# Antibody Fv variants against a halobacterial universal stress protein

The target is a universal stress protein from Halobacteria.

Target sequence: MAIVAAIDDSEGAATVLEEAQTLAADLEEELHAVHVLKRSELVDVLEKDVKGQDPIENYEAQQIGESIVSRALGESTLPDPTVSVRVGDPATEITAYAEKQDARYVVIGGRQRSPTGKALFGSVTQKVIFDSPAPIVSVGLE

Starting design: VH: QITLKESGPTLVKPTQTLTLTCTFSGFSIQDPYFSVSWIRQPPGKALEWLALIFATDKELNNPSLKSRLTVTKDTSKNQVVLTMTNMDPVDTATYYCARRFILLPFAYWGQGTLVTVSS VL: DIQMTQSPSSLSTSVGDRVTITCRASQGIRNSLAWYQQKPGKAPKLLIYEASTLESGVASRFSGSGSGTDFTFTISSLQPEDVATYFCQQYGYFPTTFGQGTKLEIK

Computed backbone of the complex, before any changes:
């Protein structure tokens, strides 16, 4: 089983990843950091070519995801997560990855405070909460 | 806004090592989406992609040239450097640095620098 | 490597004429195809990406179509400033590769 953390390129990503690292360490589970790149009509070009080479977009997507996660990790001393980059609709891809990994928890950021002090969830976070195959850990963000 | 410019020698002798620098503005080496490519065009011939480098310092080189190419970043100067060893007259070309955003082709190009390889 | 074959290699025609250039990939690349214009002594200028999407600021007389292996670039009404070399690029697979170009001239 695994802890799956949904990581984007926002300032809140470090907080989400830090909480996910702590949770994974405490539970002695593997940590997977998932980043999703939006890509509406190019999904099929991610197939291997006739010569067995991966499409260049797969390699580029992986490097972008690794850069985002590395920046969010900073100088953490906890074990590095497995970085997985998905292309598509964020909520759909996070949910599918969590199912594939038999996730124990899905860790997401999404609680923010409005000017009136109410907690808010973005649309991706709301859909992940409804669709997740595993319990959700929602990290509060400032 | 986004600009790129190549600099370096315009004349190189056979067997020497070529070093070219790409100086750019309007985007940062520290951007997670960063990438810069090197592309060359021999006179009258097709463009040939040489290499690219990512924010992670990982580089991807054209397999036909990979033993001769090194691409590095200088974060403090916001520059990318191409090193190409064992130059030969067939390497005479205009060398460009160019930027693409992920899943897109090259929208931003430097003006190019002609490198002539001769005795 | 995916070979990109353009046709014709050169073309001479009149202002106002419709121009058609084709590009064939040696294997399927879906719609990961771009078209560039290059004038002598200048860097390439991106015109079209994703086979048919016009880059911002590019004149509407330029268009592209196709998918898979066969692609077409069209100038609906040739203008004097369109004298250039035009070439395609596949950017879906490593290494990215370019066609050898079509030199377009005005009679």
């Amino acid at each position: 089983m695994a802890i799956v953390a949904a990581i984007d390129d926002s300032e809140g990503a470090a907080t989400v990843l830090e909480e996910a690292q702590t949770l994974a360490a405490d539970l002695e589970e593997e940590l997977h950091a998932v980043h999703v790149l939006k890509r509406s009509e190019l999904v099929d070009v991610l197939e291997k070519d006739v010569k067995g080479q991966d499409p260049i977009e797969n390699y580029e997507a992986q490097q972008i995801g690794e850069s985002i996660v590395s920046r969010a990790l900073g100088e953490s001393t906890l074990p590095d997560p497995t970085v997985s980059v998905r292309v598509g609709d964020p909520a759909t891809e996070i949910t599918a990855y969590a199912e594939k990994q038999d996730a124990r928890y899905v860790v997401i950021g999404g609680r923010q405070r409005s000017p009136t002090g109410k907690a808010l969830f973005g649309s991706v976070t709301q859909k992940v909460i409804f669709d997740s195959p595993a319990p959700i850990v929602s990290v509060g963000l400032e | 806004q986004i600009t790129l410019k190549e600099s370096g020698p315009t004349l190189v002798k056979p067997t020497q090592t070529l070093t070219l620098t790409c100086t750019f503005s309007g985007f940062s080496i520290q951007d997670p989406y960063f990438s810069v490519s090197w592309i060359r065009q021999p006179p009258g011939k097709a463009l040939e992609w040489l290499a690219l480098i990512f924010a992670t310092d990982k580089e991807l080189n054209n397999p036909s040239l990979k033993s001769r190419l090194t691409v590095t970043k200088d974060t403090s100067k916001n520059q990318v450097v191409l090193t190409m060893t064992n130059m030969d007259p067939v390497d005479t070309a205009t060398y460009y640095c160019a930027r693409r955003f992920i899943l897109l082709p090259f929208a931003y190009w430097g003006q190019g620098t002609l490198v002539t390889v001769s005795s | 490597d995916i070979q990109m074959t353009q046709s014709p290699s050169s073309l001479s025609t009149s202002v106002g004429d419709r121009v058609t250039i084709t590009c064939r990939a040696s294997q399927g690349i879906r719609n990961s195809l771009a078209w560039y214009q290059q004038k002598p002594g200048k860097a390439p200028k991106l015109l079209i990406y994703e086979a048919s999407t016009l880059e911002s600021g590019v004149a509407s007389r330029f268009s592209g179509s196709g998918s898979g292996t066969d692609f077409t670039f069209t100038i609906s009404s040739l203008q004097p400033e369109d004298v250039a070399t035009y070439f395609c690029q596949q950017y879906g697979y490593f290494p990215t590769t370019f066609g050898q170009g079509t030199k377009l001239e005005i009679k």

All structures and outcomes are computed rather than measured, with each effect drawn from a comparison of predicted interfaces.

## The CDR3 loops and their neighbours

Round 1 makes heavy Arg100Asn (numbering is sequential along each chain), removing a salt bridge to target Glu60. Predicted affinity worsens, and the starting design stays. The variant cannot be placed reliably, but the likely cost is the lost charge pair.

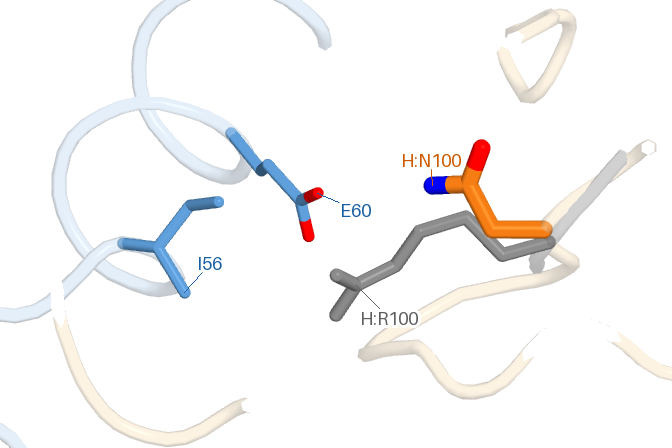
Heavy Arg100Asn, laid onto the earlier pose near target Ile56 and Glu60, with the old side chain gray, the new one orange and target residues blue. In every panel, a dashed line is a polar contact in that particular model; a bond that most other predictions lack is treated as absent in the text.

In round 2, light Tyr93Met replaces a ring resting on target Asp49 and Pro55. The mutation compromises predicted affinity and is dropped. No dependable binding geometry emerges to explain why.

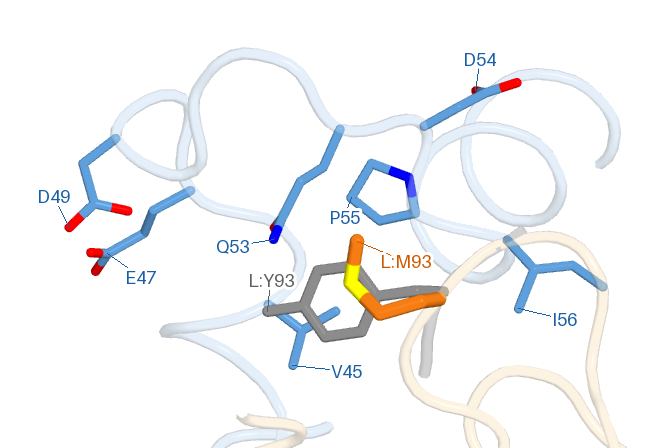
Light Tyr93Met near target Asp49 and Pro55.

Round 3 combines heavy Phe54Thr/Arg100Leu/Ile102Met. Heavy Phe54 contacts target Tyr59, Glu60 and Gln63, heavy Arg100 pairs with target Glu60, and heavy Ile102 meets target Glu60, Ala61 and Ile64. Modelled recognition is far poorer than in the starting design. The variant's placement is uncertain, though losing both a ring and a charge plausibly contributes.

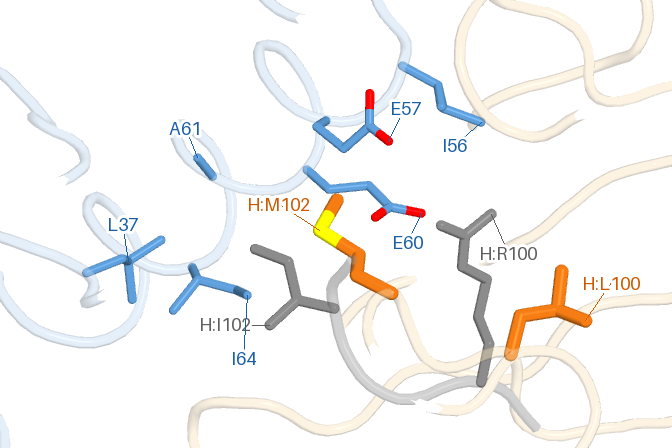
Heavy Arg100Leu/Ile102Met, laid onto the earlier pose near target Glu60, Ala61 and Ile64.

Round 4 pairs heavy Arg100Asp with light Arg30Ser, removing salt bridges to target Glu60 and Asp44, respectively. The predicted consequence is greatly weakened binding, and neither is kept. No reliable complex results, but the new aspartate may repel target Glu60.

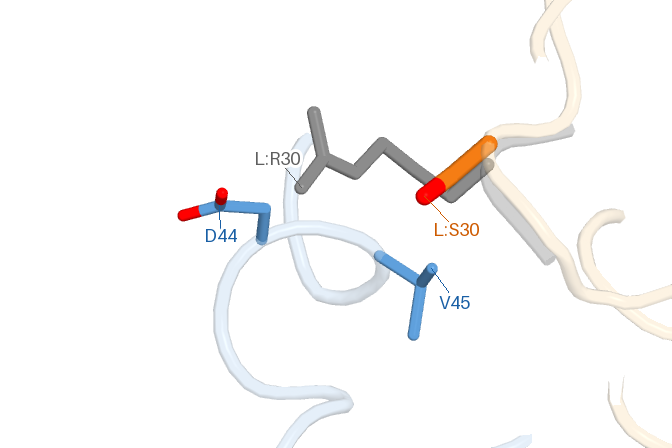
Light Arg30Ser, laid onto the earlier pose near target Asp44 and Val45.

Round 5 tests heavy Glu59Tyr/Leu103Asp. The glutamate has no consistent target contact, while the leucine lies against target Arg39 and Glu57. Predicted binding is probably indistinguishable from that of the starting design, which is retained. The tyrosine finds no steady partner, and the aspartate touches target Leu42 near the like-charged Glu57. New packing of heavy Leu52 against target Glu60 may offset that repulsion.

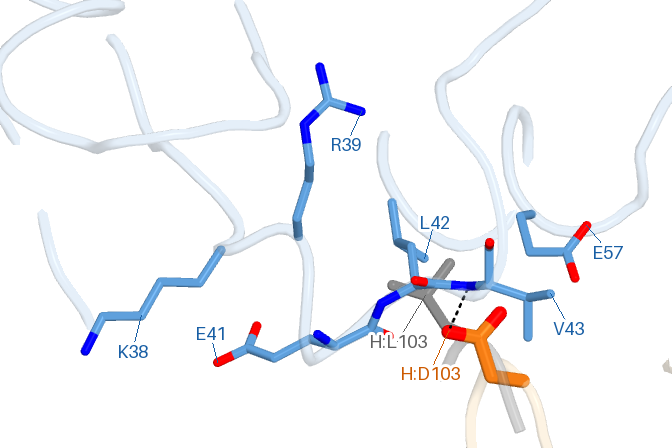
Heavy Leu103Asp near target Arg39, Leu42 and Glu57.

Round 6 changes the same leucine alone, as heavy Leu103Phe. Incorporating it is expected to boost affinity, making this the best design so far. The ring meets target Leu46, Val50 and Glu57, and heavy Tyr33 gains contact with target Leu37. The larger side chain probably buries more nonpolar surface.

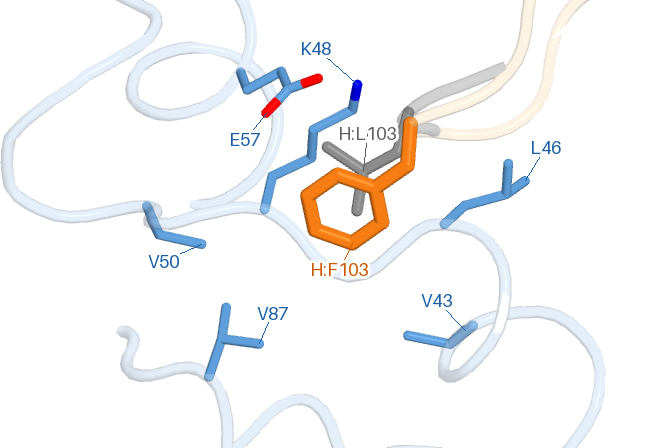
Heavy Leu103Phe near target Leu46, Val50 and Glu57, with the old binder laid onto the new pose.

## Contacts along the target helix bearing Glu60

Round 7 joins heavy Pro32Tyr/Phe54Gln with light Gly92Asn. The proline contacts target Ser67, Ile68 and Arg71, the phenylalanine covers target Tyr59, Glu60 and Gln63, and the glycine grazes target Asp54, Pro55 and Ile56. Computed affinity worsens sharply, and the set is discarded. Without a trustworthy pose, crowding and lost ring packing remain only possible causes.

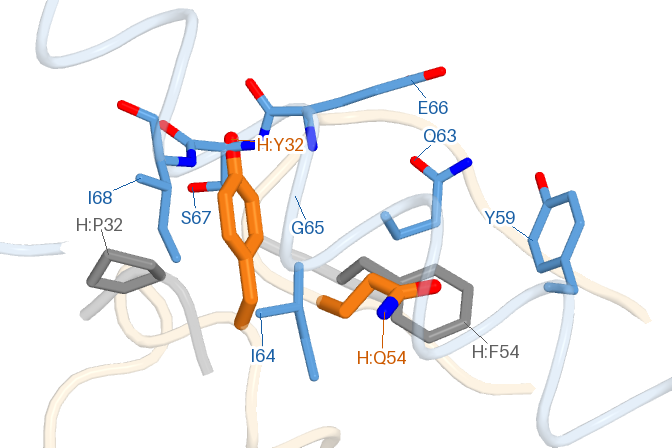
Heavy Pro32Tyr/Phe54Gln, laid onto the earlier pose near target Tyr59, Gln63, Ser67 and Ile68.

Round 8 makes heavy Tyr33Leu/Phe54Tyr, altering the tyrosine against target Leu37 and Ile64 along with the same phenylalanine. Introduced together, they severely compromise predicted affinity and are not kept. The binding geometry is unresolved, so either the lost ring or the added hydroxyl could be responsible.

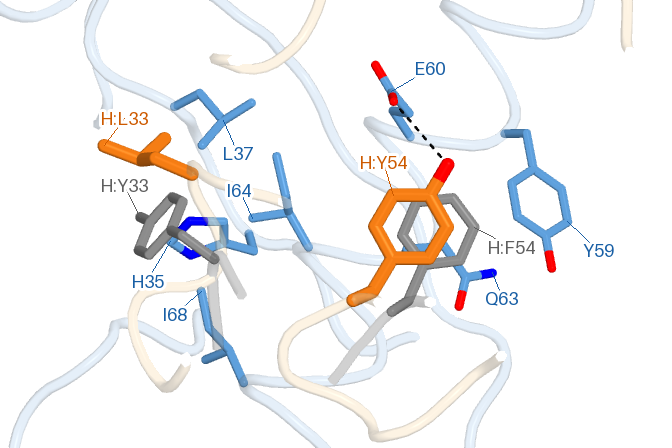
Heavy Tyr33Leu/Phe54Tyr near target Leu37, Tyr59, Glu60 and Ile64.

Round 9 combines heavy Phe101Arg/Ile102Ala with light Thr96Phe. Of the old residues, only the isoleucine steadily touches the target, at Glu60, Ala61 and Ile64. Modelled recognition improves over the best design so far, and all three carry forward. Light Phe96 reaches target Ile56, heavy Ala102 only brushes the helix, and heavy Arg101 has no stable partner. Heavy Phe103 gains target Ile64, perhaps because alanine leaves room, although no mutation's contribution is isolated.

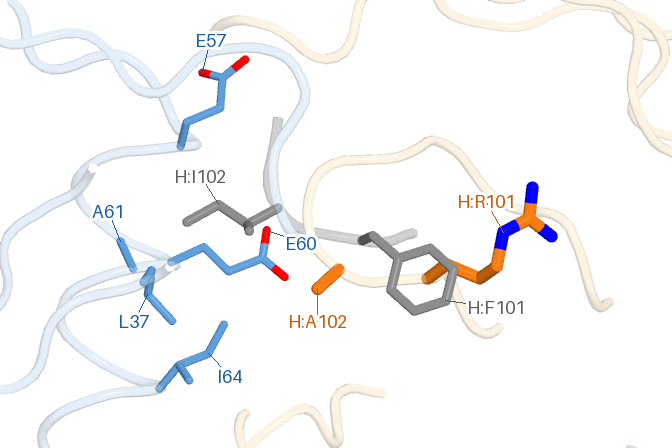
Heavy Phe101Arg/Ile102Ala near target Glu60, Ala61 and Ile64.

Round 10 tests heavy Leu60Val/Phe103Ile. The leucine touches target Tyr59, while the phenylalanine contacts target Leu42, Glu57, Glu60, Ala61 and Ile64 and hydrogen-bonds through its backbone to that Glu60. The computed consequence is much weaker binding, and both are dropped. Valine keeps its partner, but isoleucine meets target Val43, Val45 and Glu60, and light Tyr93 loses target Gln53 and Asp54. A smaller, branched side chain may be unable to span the surface the ring covers.

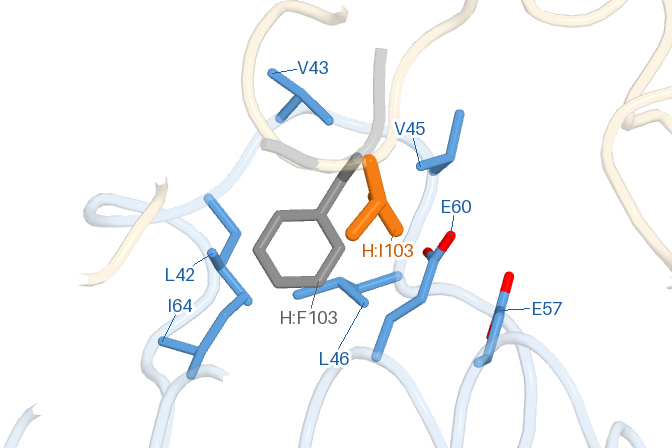
Heavy Phe103Ile near target Val43, Val45, Glu60 and Ile64.

Round 11 pairs heavy Phe54Ser, at the ring over target Tyr59, Glu60 and Gln63, with light Arg30Leu, whose arginine now rests on target Leu46. The variant is predicted to bind far more loosely than the best design so far. Leucine preserves the arginine's contact, while serine retains only target Gln63, adding a hydrogen bond there. Lost aromatic packing is therefore the likelier cause.

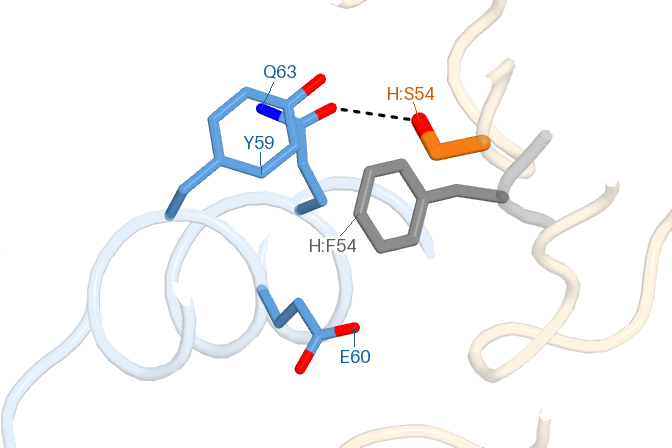
Heavy Phe54Ser near target Tyr59, Glu60 and Gln63.

## The light-chain edge and accompanying heavy-chain sites

Round 12 joins heavy Phe103Tyr with light Arg30Tyr/Tyr93Ser. The phenylalanine spans target Leu42 and the Glu60 helix, the arginine touches target Leu46, and the tyrosine lies along target Gln53, Asp54 and Pro55. Incorporating the set is expected to reduce affinity greatly, so it is rejected. Heavy Tyr103 hydrogen-bonds to the target Glu41 backbone, light Tyr30 meets target Val45 and Lys48, and light Ser93 grazes target Ile56. The binder shifts, losing the backbone hydrogen bond between light Gly92 and target Ile56. The hydroxyl on heavy Tyr103 may draw its ring away from the helix.

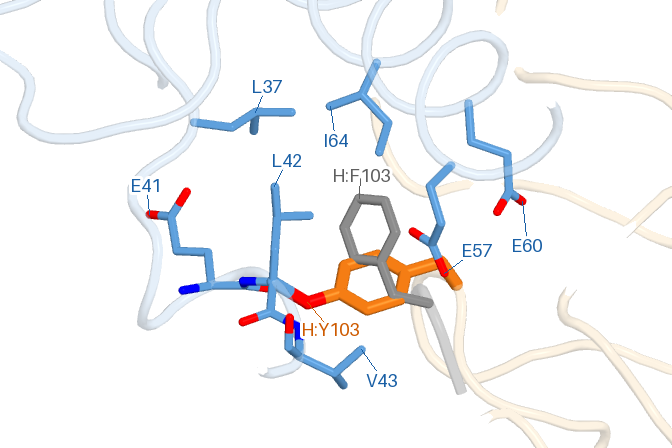
Heavy Phe103Tyr near target Glu41, Leu42 and Glu60.

Round 13 makes light Tyr93Ile alone, removing the ring along target Gln53 to Pro55. Predicted affinity is maintained, and the best design so far stands. Isoleucine only skims target Asp49 and Gln53, suggesting that the ring adds little in this background.

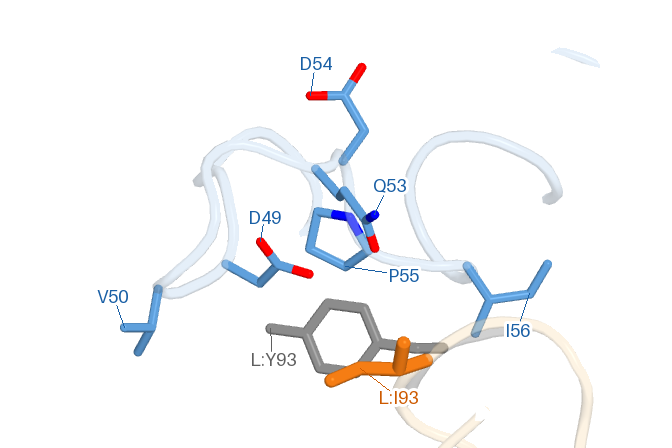
Light Tyr93Ile near target Asp49, Gln53 and Pro55.

Round 14 combines heavy Arg100His and light Arg30Gln, whose arginines engage target Glu60 and Leu46, respectively. Together they give a lower computed affinity and are set aside. Histidine scarcely reaches target Glu60, and glutamine has no lasting contact. Being shorter and mostly neutral, histidine probably cannot replace the salt bridge.

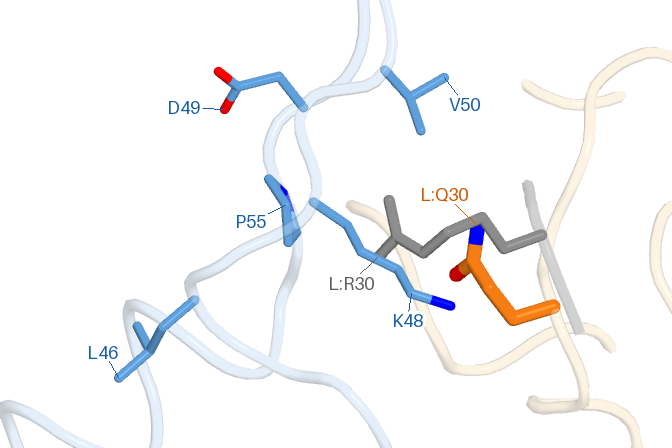
Light Arg30Gln near target Leu46 and Lys48.

Round 15 pairs heavy Gln30Tyr, at a glancing contact with target Arg71, with light Tyr93Glu, beside target Gln53 to Pro55. Modelled recognition improves over the best design so far, and both are adopted. The new residues only graze target Arg71 and Ile56, respectively, so their own contacts do not explain the gain. It may come from a shift in pose that brings heavy Phe103 against target Leu46, Lys48 and Val50, despite breaking the light Gly92 backbone hydrogen bond.

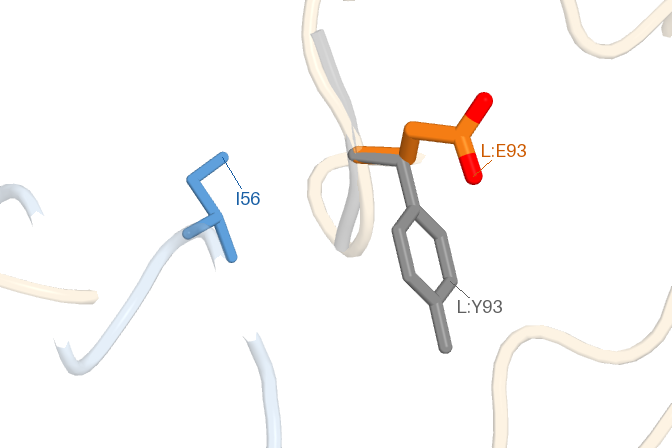
Light Tyr93Glu near target Ile56, with the old binder laid onto the new pose.

## The aromatic residues of heavy CDR1 and CDR2

Round 16 makes heavy Tyr33Phe/Phe54Tyr, where the old rings touch target Ile64 and target Tyr59 and Gln63, respectively. The predicted consequence is strengthened binding, and both are kept. Heavy Phe33 retains its contact, while heavy Tyr54 adds packing and a hydrogen bond to target Glu60. Backbone hydrogen bonds also appear from heavy Tyr30 to target Arg71 and from heavy Phe103 to target Lys48. Since round 8 also contains heavy Phe54Tyr, a ring at heavy position 33 may matter, though the backgrounds differ.

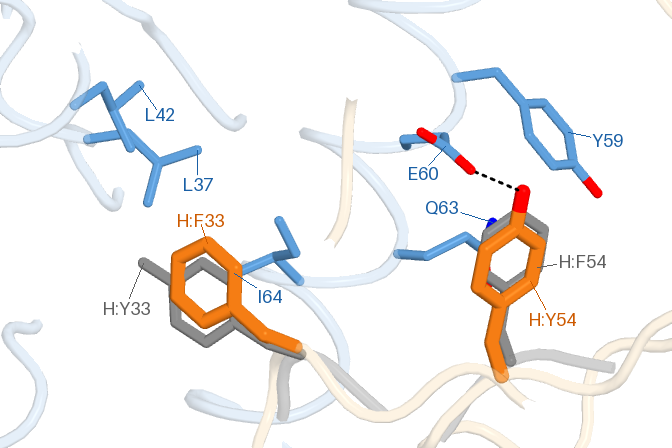
Heavy Tyr33Phe/Phe54Tyr near target Tyr59, Glu60, Gln63 and Ile64.

## The whole interface

The best design overall carries heavy Gln30Tyr/Tyr33Phe/Phe54Tyr/Phe101Arg/Ile102Ala/Leu103Phe and light Tyr93Glu/Thr96Phe. Its interface is modelled with confidence, and its predicted binding is far better than that of the starting design.

Final design: VH: QITLKESGPTLVKPTQTLTLTCTFSGFSIYDPFFSVSWIRQPPGKALEWLALIYATDKELNNPSLKSRLTVTKDTSKNQVVLTMTNMDPVDTATYYCARRRAFLPFAYWGQGTLVTVSS VL: DIQMTQSPSSLSTSVGDRVTITCRASQGIRNSLAWYQQKPGKAPKLLIYEASTLESGVASRFSGSGSGTDFTFTISSLQPEDVATYFCQQYGEFPFTFGQGTKLEIK

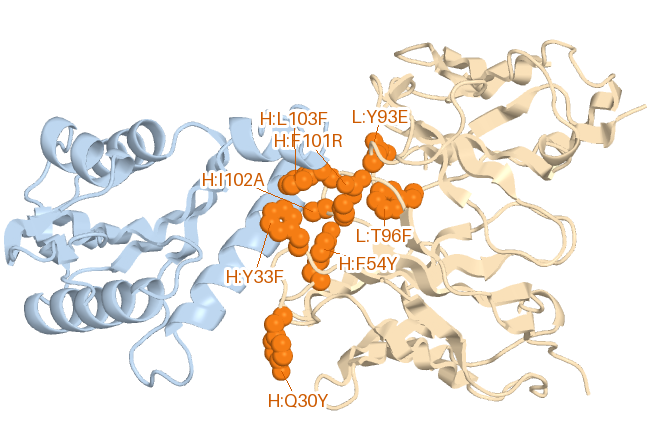
The final complex, with the target pale blue, the binder pale orange and side chains that differ from the start as orange spheres.

The predictions favor aromatic packing around a charge pair with target Glu60. Single mutations support arginine at heavy 100 for that salt bridge and phenylalanine at heavy 103, which ends up against target Leu42, Leu46, Val50 and Ile64. Combined mutations suggest rings at heavy 33, against target Ile64, and at heavy 54, where tyrosine can also hydrogen-bond to target Glu60. They likewise suggest a small residue at heavy 102 together with phenylalanine at light 96, against target Ile56.

At the edges, the model retains heavy Thr56 hydrogen-bonded to target Gln63, and pairs light Arg30 and Glu50 with target Asp54 and Lys48, respectively. Light 93 tolerates some substitutions, depending on background. The predictions disfavor removing the positive charge at heavy 100 and, on the evidence of combined mutations only, losing the rings at heavy 33 and 54 or replacing heavy Phe103 with isoleucine or tyrosine.